# A minibinder interface on Chlamydiota TsaB

Target sequence: MKALILETSTQKSFLLLAKEGIPVKSKLLLGGPELSRTLAKEASMLLENEPVDFLLVGQGPGSYTGIRVGAALAKGLSFGWNIPLYGFCSLKAFAPNEDGPFTVLVDAKMGGVYALSGKRRGDQIDTDLPRLIRLHELEPLLQNNQTIVSPTPTELMKRLPHLTPKEASPSFSSLAAWAFLPEFQTPLELTYLSPFI

Starting binder sequence: MSFFKPLNSKEKKKFQDELDKAVKEFKENGDDDPEKLIDYFVKVSDKYFDNDVYRAVFDYLKEVVKATGGKITVDEVLDTFIHLFNLFYG

Computed backbone of the complex, before any changes:
């Protein structure tokens, strides 16, 4: 049983092909304007015209344009191949490998940060819902005893120069395993967290 | 049986020739509007497929046009469509 996993909400976008919970092929993609031009070609090259049994797509939060392009490709493949499509919180892709409490941070622009807090225990994670937090409210919410990560720490630090998140990359081994768990196979619900009022 | 009930070799060639002709005509007329080209691809595709199933490919193409601010070229639209078509019918 094979899955294609797509995440396109940040500059660390990716495609991951998994078989029986194991990574088979992956491709890191840089986000931004070029992603929309290349995503379908990269998916075609990675799949080599071989179908998968189901799809997972990162549903946000993150780049509005990136989320829409990834979701549109995933919906098109789901329709064309008549296969299930599931969604996952995009920030889960960047959960650290260390055990214990963590927070994933992504710059939300317009005076905010997307945040996902949770706990890791071995191969299991347990997370809250993602939140949009004002920049000035963020530091009181961060505990010293947790792992703070970001897929794009340099961009985040431009707005929060005293914060030093560890750089996160997607754990393809974790993502491949999680994709085959029923609790990770939830209906796609795109997450467009509203700007602050 | 394939989900899209694949075209035979003659029908595939005719479909491809009509898409290539549309791109050539757009270029010869100086037309560079990718959304108009996508609308032509929809019309051509309706001759060959049950289009409710295939419309998701064209919805993706329209999202790509929006994401690029309309800066995607007609050749890039055709290239993207060919890659998706090959995923379904290759």
């Amino acid at each position: 049983m094979k899955a294609l996993i797509l995440e396109t909400s940040t500059q660390k976008s990716f495609l991951l092909l998994a078989k029986e919970g194991i990574p088979v092929k992956s491709k890191l993609l840089l986000g931004g304007p070029e992603l929309s031009r290349t995503l379908a070609k990269e998916a075609s090259m990675l799949l080599e015209n071989e179908p998968v049994d189901f799809l997972l797509v990162g549903q946000g939060p993150g780049s509005y344009t990136g989320i829409r392009v990834g979701a549109a490709l995933a919906k098109g493949l789901s329709f064309g191949w008549n296969i299930p499509l599931y969604g996952f919180c995009s920030l889960k892709a960047f959960a650290p490998n260390e055990d214990g409490p963590f927070t994933v941070l992504v710059d939300a622009k317009m005076g905010g940060v997307y945040a996902l807090s949770g706990k890791r225990r071995g191969d299991q994670i347990d997370t809250d819902l993602p939140r949009l937090i004002r920049l000035h409210e963020l530091e009181p919410l961060l505990q010293n005893n947790q792992t703070i990560v970001s897929p794009t720490p340099t961009e985040l630090m431009k707005r929060l120069p005293h914060l030093t998140p560890k750089e996160a990359s997607p754990s393809f081994s974790s993502l491949a395993a999680w994709a085959f768990l029923p609790e990770f196979q939830t209906p796609l619900e795109l997450t467009y967290l509203s700007p602050f009022i | 049986m394939s989900f899209f009930k694949p075209l035979n070799s003659k029908e595939k060639k005719k479909f491809q020739d009509e898409l290539d002709k549309a791109v050539k005509e757009f270029k010869e007329n100086g037309d560079d509007d990718p959304e108009k080209l996508i609308d032509y691809f929809v019309k051509v595709s309706d001759k060959y497929f049950d289009n409710d199933v295939y419309r998701a490919v064209f919805d993706y193409l329209k999202e790509v046009v929006k994401a690029t601010g309309g800066k995607i070229t007609v050749d890039e639209v055709l290239d993207t469509f060919i890659h998706l078509f090959n995923l379904f019918y290759g």

The target is TsaB from Chlamydiota, the dimerization subunit of the tRNA threonylcarbamoyltransferase complex. All structures and effects described here are computed predictions of the interface, not measurements.

The site is mostly helical. Target residues A40, V69, A72, L73 and L77 form a nonpolar surface that continues to F79, G80 and W81, with R37 and R68 supplying positive charge. The 90-residue binder meets it mainly through helix 3 (A56, Y60, E63) and helix 4 (E76, H83, L84, L87, F88), with F3 and F4 reaching in from the N-terminal loop. Each step is compared with the current lead, initially the starting binder.

## Helices 3 and 4 on the nonpolar surface

Step 1 changes L to K at position 84, in helix 4. The predicted outcome for binding is a decline. The leucine rests against target A40, whereas the lysine variant cannot be placed reliably on the target. A charge is probably unwelcome on this nonpolar patch, and the leucine stays.

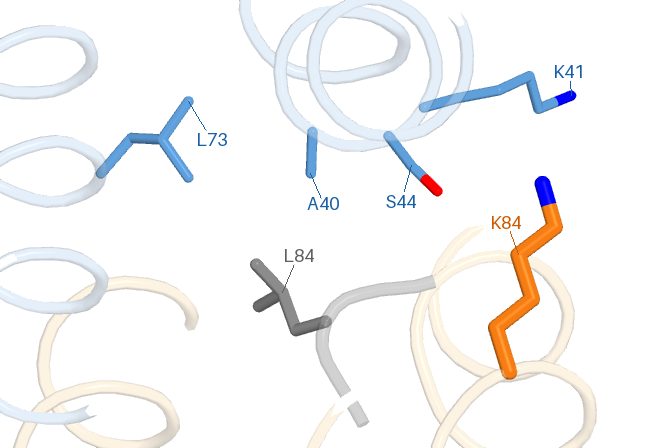
L to K at position 84, overlaid on the earlier pose near target A40 and L73, with the old side chain gray, the new one orange and target residues blue. In every panel, a dashed line is a polar contact in that particular model; the description keeps to bonds found in a majority of the models.

Step 2 introduces F to Y at position 4, D to E at 52, E to K at 76 and F to Y at 88, which together are predicted to loosen binding. In the current lead, both phenylalanines touch target G80, binder D52 grazes target F79, and binder E76 pairs with target R37. The variant has no dependable pose and is dropped. Charge reversal beside the arginine is one plausible cause.

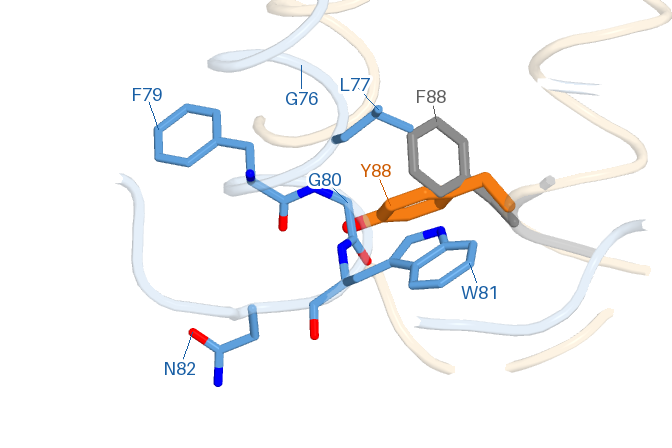
F to Y at position 88, overlaid on the earlier pose beside target L77, G80 and W81.

Step 3 puts F to Y at position 4, A to K at 56, V to H at 64 and I to E at 72 in the binder: likely a poorer binder than the current lead. The original residues lie against target G80, F79, S36 and, faintly, R37, respectively. Larger side chains at 56 and 64 may crowd helix 3, but the variant's placement is too uncertain to tell. None is kept.

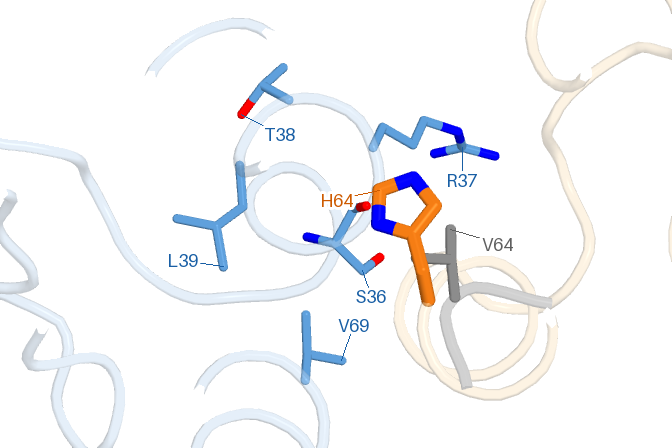
V to H at position 64, overlaid on the earlier pose near target S36, R37 and V69.

## The central patch and its flanking arginines

Step 4 tries Y to F at position 60, K to D at 71 and T to S at 80; predicted binding rises. Binder F60 gives up the tyrosine's hydrogen bond to the target A40 backbone and its contact with V69, but still sits against A40, A72 and L73. In the binder's loop, D71 forms a salt bridge with target R37, which the lysine only brushed. Binder position 80 stays marginal, while H83 gains contact with target A40. The new charge pair may explain the gain, though it is not tested alone. All three substitutions carry forward.

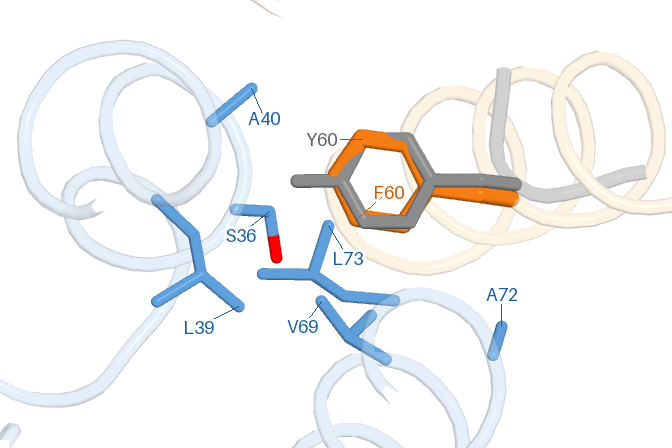
Y to F at position 60, with target A40, V69, A72 and L73.

Step 5 brings E to I at positions 63 and 76, L to V at 87 and F to Y at 88, and is predicted to be far looser than the current lead. The glutamates form salt bridges with target R68 and R37, which isoleucine cannot make, and binder L87 and F88 both lean on target W81. No reliable complex emerges, so lost charge pairing cannot be separated from disturbed packing. The set is discarded.

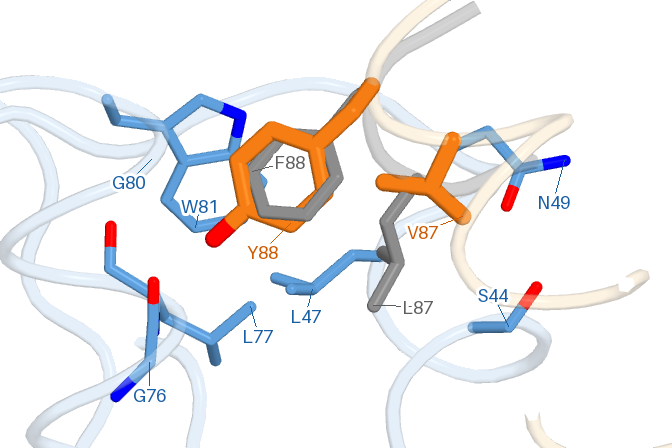
F to Y at position 88 and L to V at 87, overlaid on the earlier pose by target L47, L77 and W81.

Step 6 makes one change, F to L at position 60. The predicted outcome is a large decline. The phenylalanine spans target A40, A72 and L73, and with leucine the binder finds no convincing position. Being nonpolar is apparently not enough here; the broad, flat ring seems to matter, and it stays.

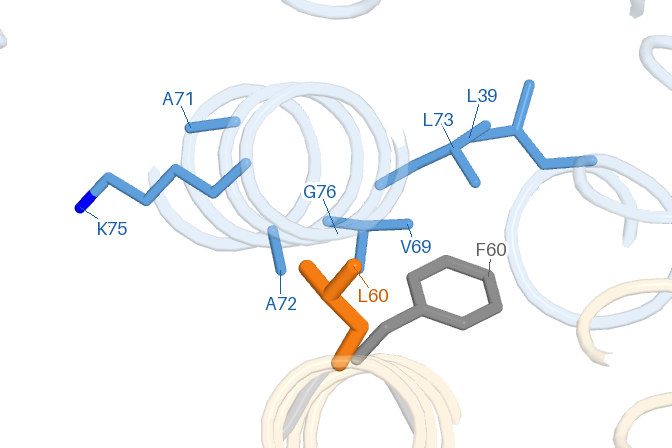
F to L at position 60, overlaid on the earlier pose near target V69, A72 and L73.

Built into the current lead in step 7, F to Y at position 60, E to D at 63, A to D at 67 and H to M at 83 greatly loosen predicted binding. The new contacts are uncertain, and the set is dropped. Tyrosine at 60 was accommodated in the starting binder, which casts suspicion on the others. A shorter acid at 63 may miss target R68, aspartate at 67 brings charge near target V69, and methionine replaces a histidine lying along target A40, K41 and S44.

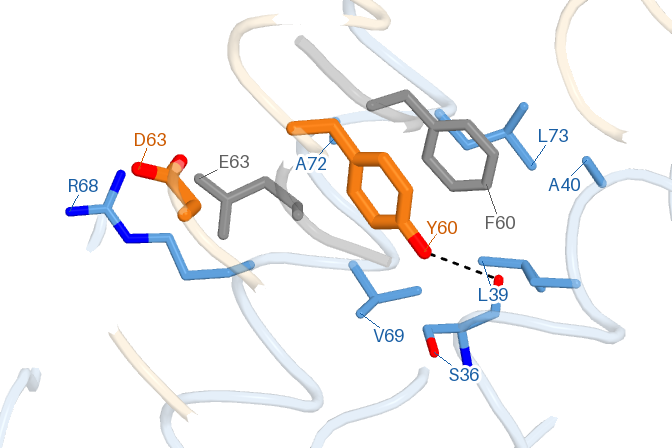
F to Y at position 60 and E to D at 63, with target A40, R68, A72 and L73.

## Around target F79, G80 and W81

Step 8 puts F to N at position 88 in the binder: likely a much poorer binder than the current lead, by prediction. The phenylalanine covers target L77, G80 and W81, while the asparagine variant has no trustworthy pose. A small polar amide presumably suits this greasy surface badly, and it is not kept.

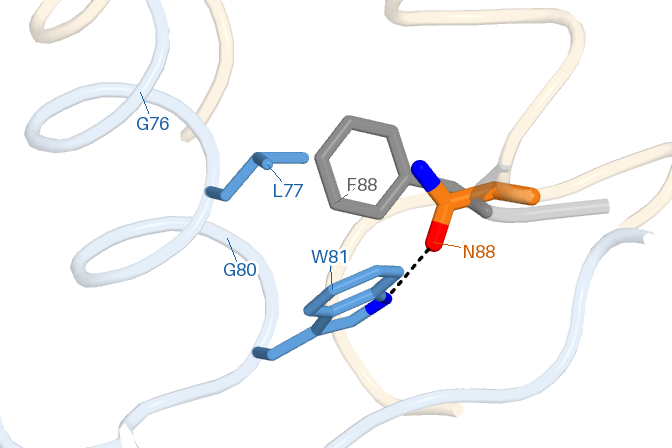
F to N at position 88, with target L77, G80 and W81.

Step 9 tries A to H at position 56, in helix 3; modelled binding rises. The alanine touches target G76 and F79, whereas the histidine touches only F79, and binder V53 loses its contact with that ring. An imidazole may offer the phenyl ring more surface than a methyl does, though the contacts alone do not explain the gain. H56 joins the current lead.

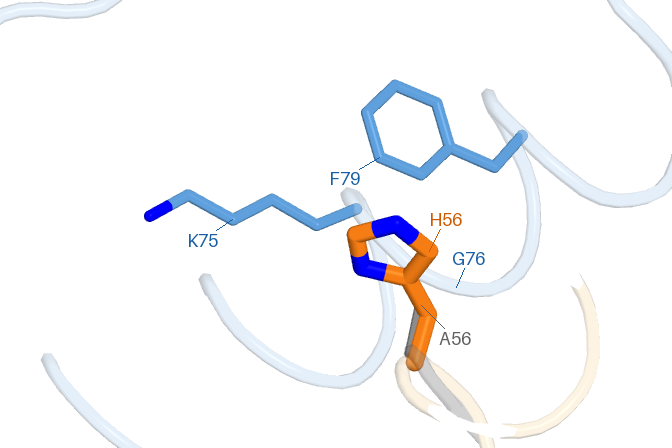
A to H at position 56, with target K75, G76 and F79.

Step 10 combines F to M at position 3, D to K at 71 and L to I at 87, and is expected to be looser than the current lead. Binder M3 trades contact with target F79 for a backbone hydrogen bond to G80, and binder V53 returns to F79. Binder I87 adds target A43 and L77 but loses a backbone hydrogen bond to W81. Target R37 loses its salt bridge and hydrogen bond with position 71, along with its contact with binder I72. That loss may outweigh the additions, and the set is dropped.

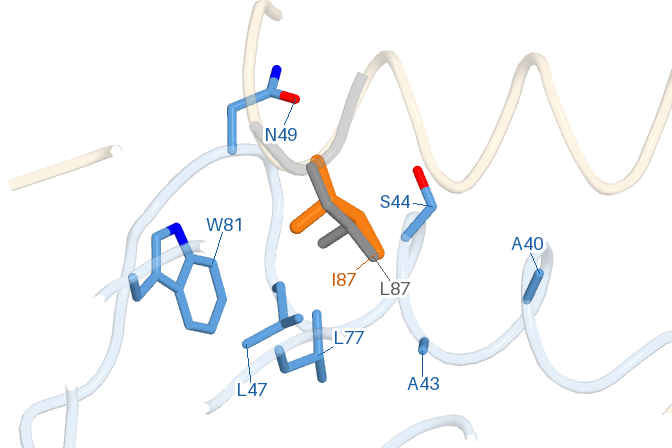
L to I at position 87, with target A43, S44, L47, L77 and W81.

Step 11 changes F to H at position 3, F to T at 60 and F to L at 88. The predicted outcome is a large decline. Binder L88 still reaches target L77, G80 and W81, but H3 makes no lasting contact and T60 only skims target A72 and L73. Binder E63 also stops packing against target R68, V69 and A72. Losing the ring at 60 is a likely contributor, as in step 6. Nothing is kept.

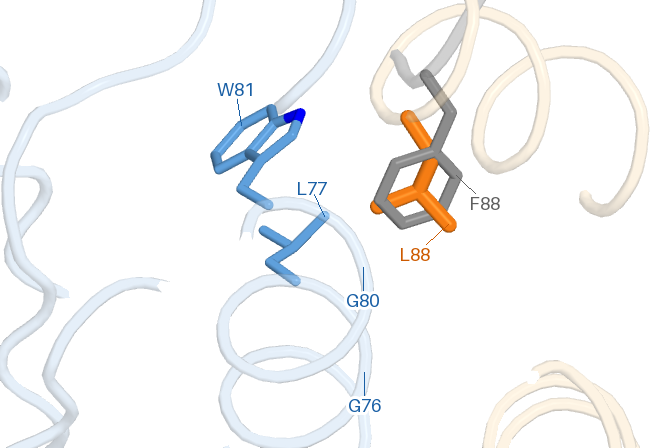
F to L at position 88, with target L77, G80 and W81.

## The rim at target N82 and N49

Built into the current lead in step 12, Y in place of F at position 3 preserves predicted binding. The tyrosine keeps target F79 and lets go of N82, which gains a backbone hydrogen bond with binder M1. The loop seems able to exchange one contact for another. The current lead is unchanged.

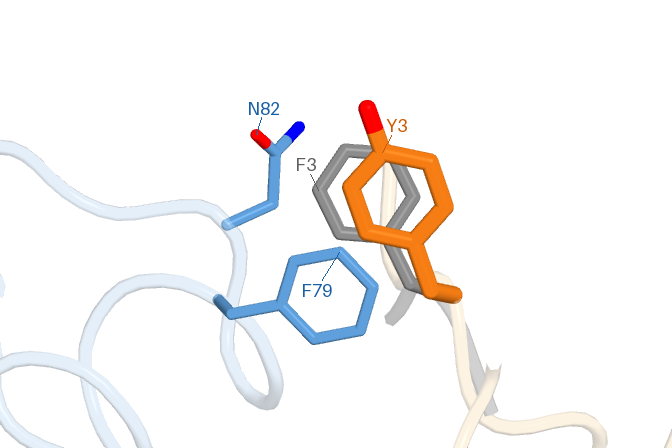
F to Y at position 3, with target F79 and N82.

Step 13 puts F to M at position 3 in the binder: predicted to be on par with the current lead. The methionine leaves target F79 and scarcely reaches N82, so the ring's contacts appear dispensable, although F3 is retained. This also suggests that the decline in step 10 comes from position 71, position 87 or both.

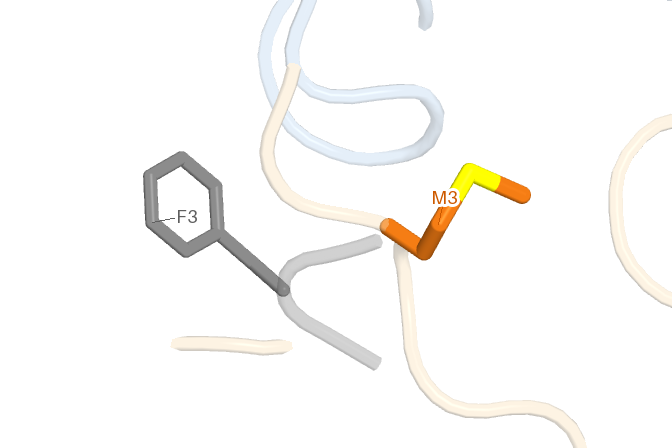
F to M at position 3, with the old binder overlaid on the new pose and no target residue near enough to draw.

Step 14 tries N to E at position 86, in helix 4; computed binding drops. Both side chains make only glancing contact with target N49, so the contacts leave this result unexplained. The asparagine stays.

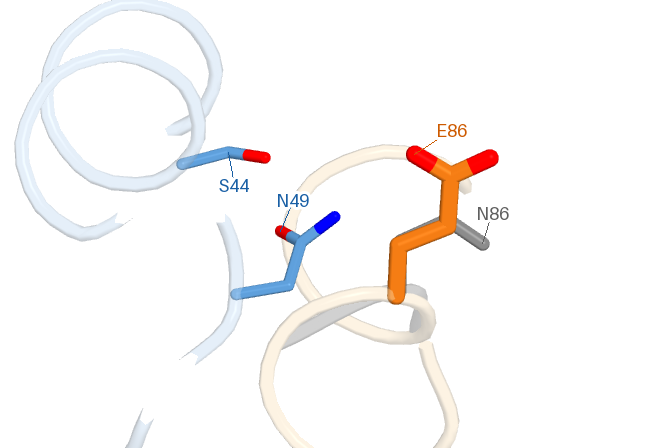
N to E at position 86, with target S44 and N49.

Step 15 brings E to Q at position 63, N to H at 86 and L to K at 87, and is expected to be far looser than the current lead. Glutamine removes the charge that pairs with target R68, and lysine adds one where leucine nestles against target S44, L47 and W81. Either could be costly, as could the change at the rim near target N49. The variant cannot be positioned with confidence and is set aside.

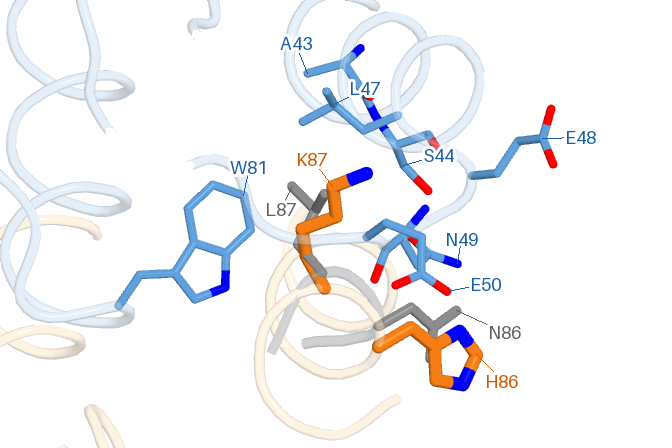
L to K at position 87 and N to H at 86, overlaid on the earlier pose near target L47, N49 and W81.

## Binder helices beside target W81 and R68

Step 16 changes F to I at position 88. The predicted outcome is an improvement. The isoleucine keeps target G80 and exchanges packing against L77 and W81 for a backbone hydrogen bond to W81. Nearby, binder L87 gains target N49 and binder L84 loses target A40. A compact nonpolar side chain may let helix 4 settle differently, without the polarity that asparagine brought. I88 carries forward.

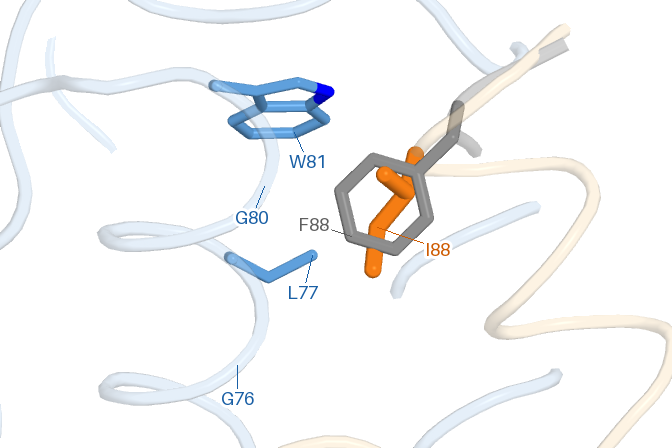
F to I at position 88, with target L77, G80 and W81.

Built into the current lead in step 17, K to F at position 66, A to G at 67, L to M at 87 and G to N at 90 tighten predicted binding. The lysine sits close to the like charge of target R68, whereas the phenylalanine lies against target Y64, T65 and R68. Binder M87 gains target A40 and gives up packing against L47 and W81, but keeps its backbone hydrogen bond to W81. Positions 67 and 90 remain marginal.

Elsewhere, binder F60 gains target V69, binder I72 leaves target R37, and binder I88 loses its hydrogen bond. Replacing repulsion with packing at 66 is a plausible explanation, though no substitution is isolated. All four are kept.

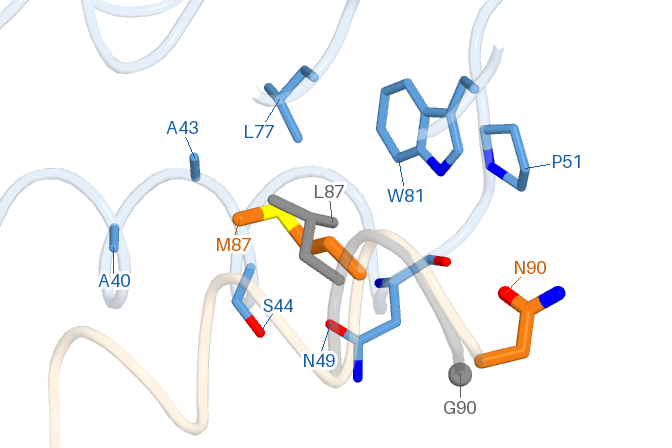
L to M at position 87 and G to N at 90, with target A40, S44, N49, L77 and W81.

## The whole interface

The design from step 17 is the best overall. Its interface is modelled with confidence, and it is predicted to bind far better than the starting binder.

Final binder sequence: MSFFKPLNSKEKKKFQDELDKAVKEFKENGDDDPEKLIDYFVKVSDKYFDNDVYRHVFDFLKEVVFGTGGDITVDEVLDSFIHLFNMIYN

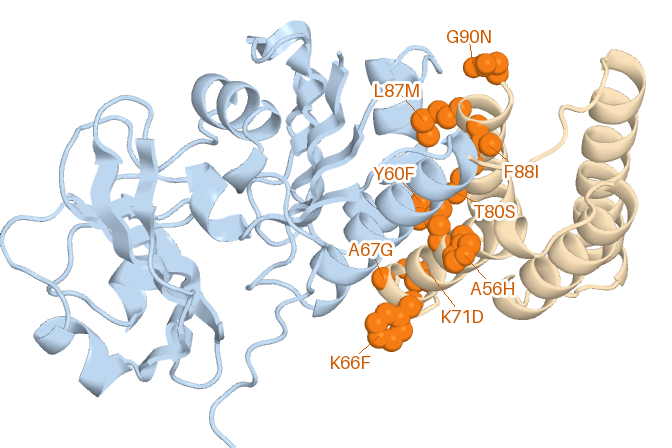
The final complex, with the target pale blue, the binder pale orange and side chains that differ from the start as orange spheres.

The predictions favor an aromatic ring at binder position 60, over target A40, A72 and L73, and nonpolar side chains at 84, 87 and 88, with isoleucine preferred to phenylalanine at 88. Histidine at 56 suits target F79. Around this core, the favored design places acids at 63, facing target R68, and at 71 and 76, facing target R37, plus phenylalanine at 66. Support for those four positions and for 87 comes only from combined substitutions.

Position 3 tolerates tyrosine or methionine. The predictions argue against leucine or threonine at 60, lysine at 84, glutamate at 86 and asparagine at 88, and, less directly, against lysine at 87 or beside either target arginine.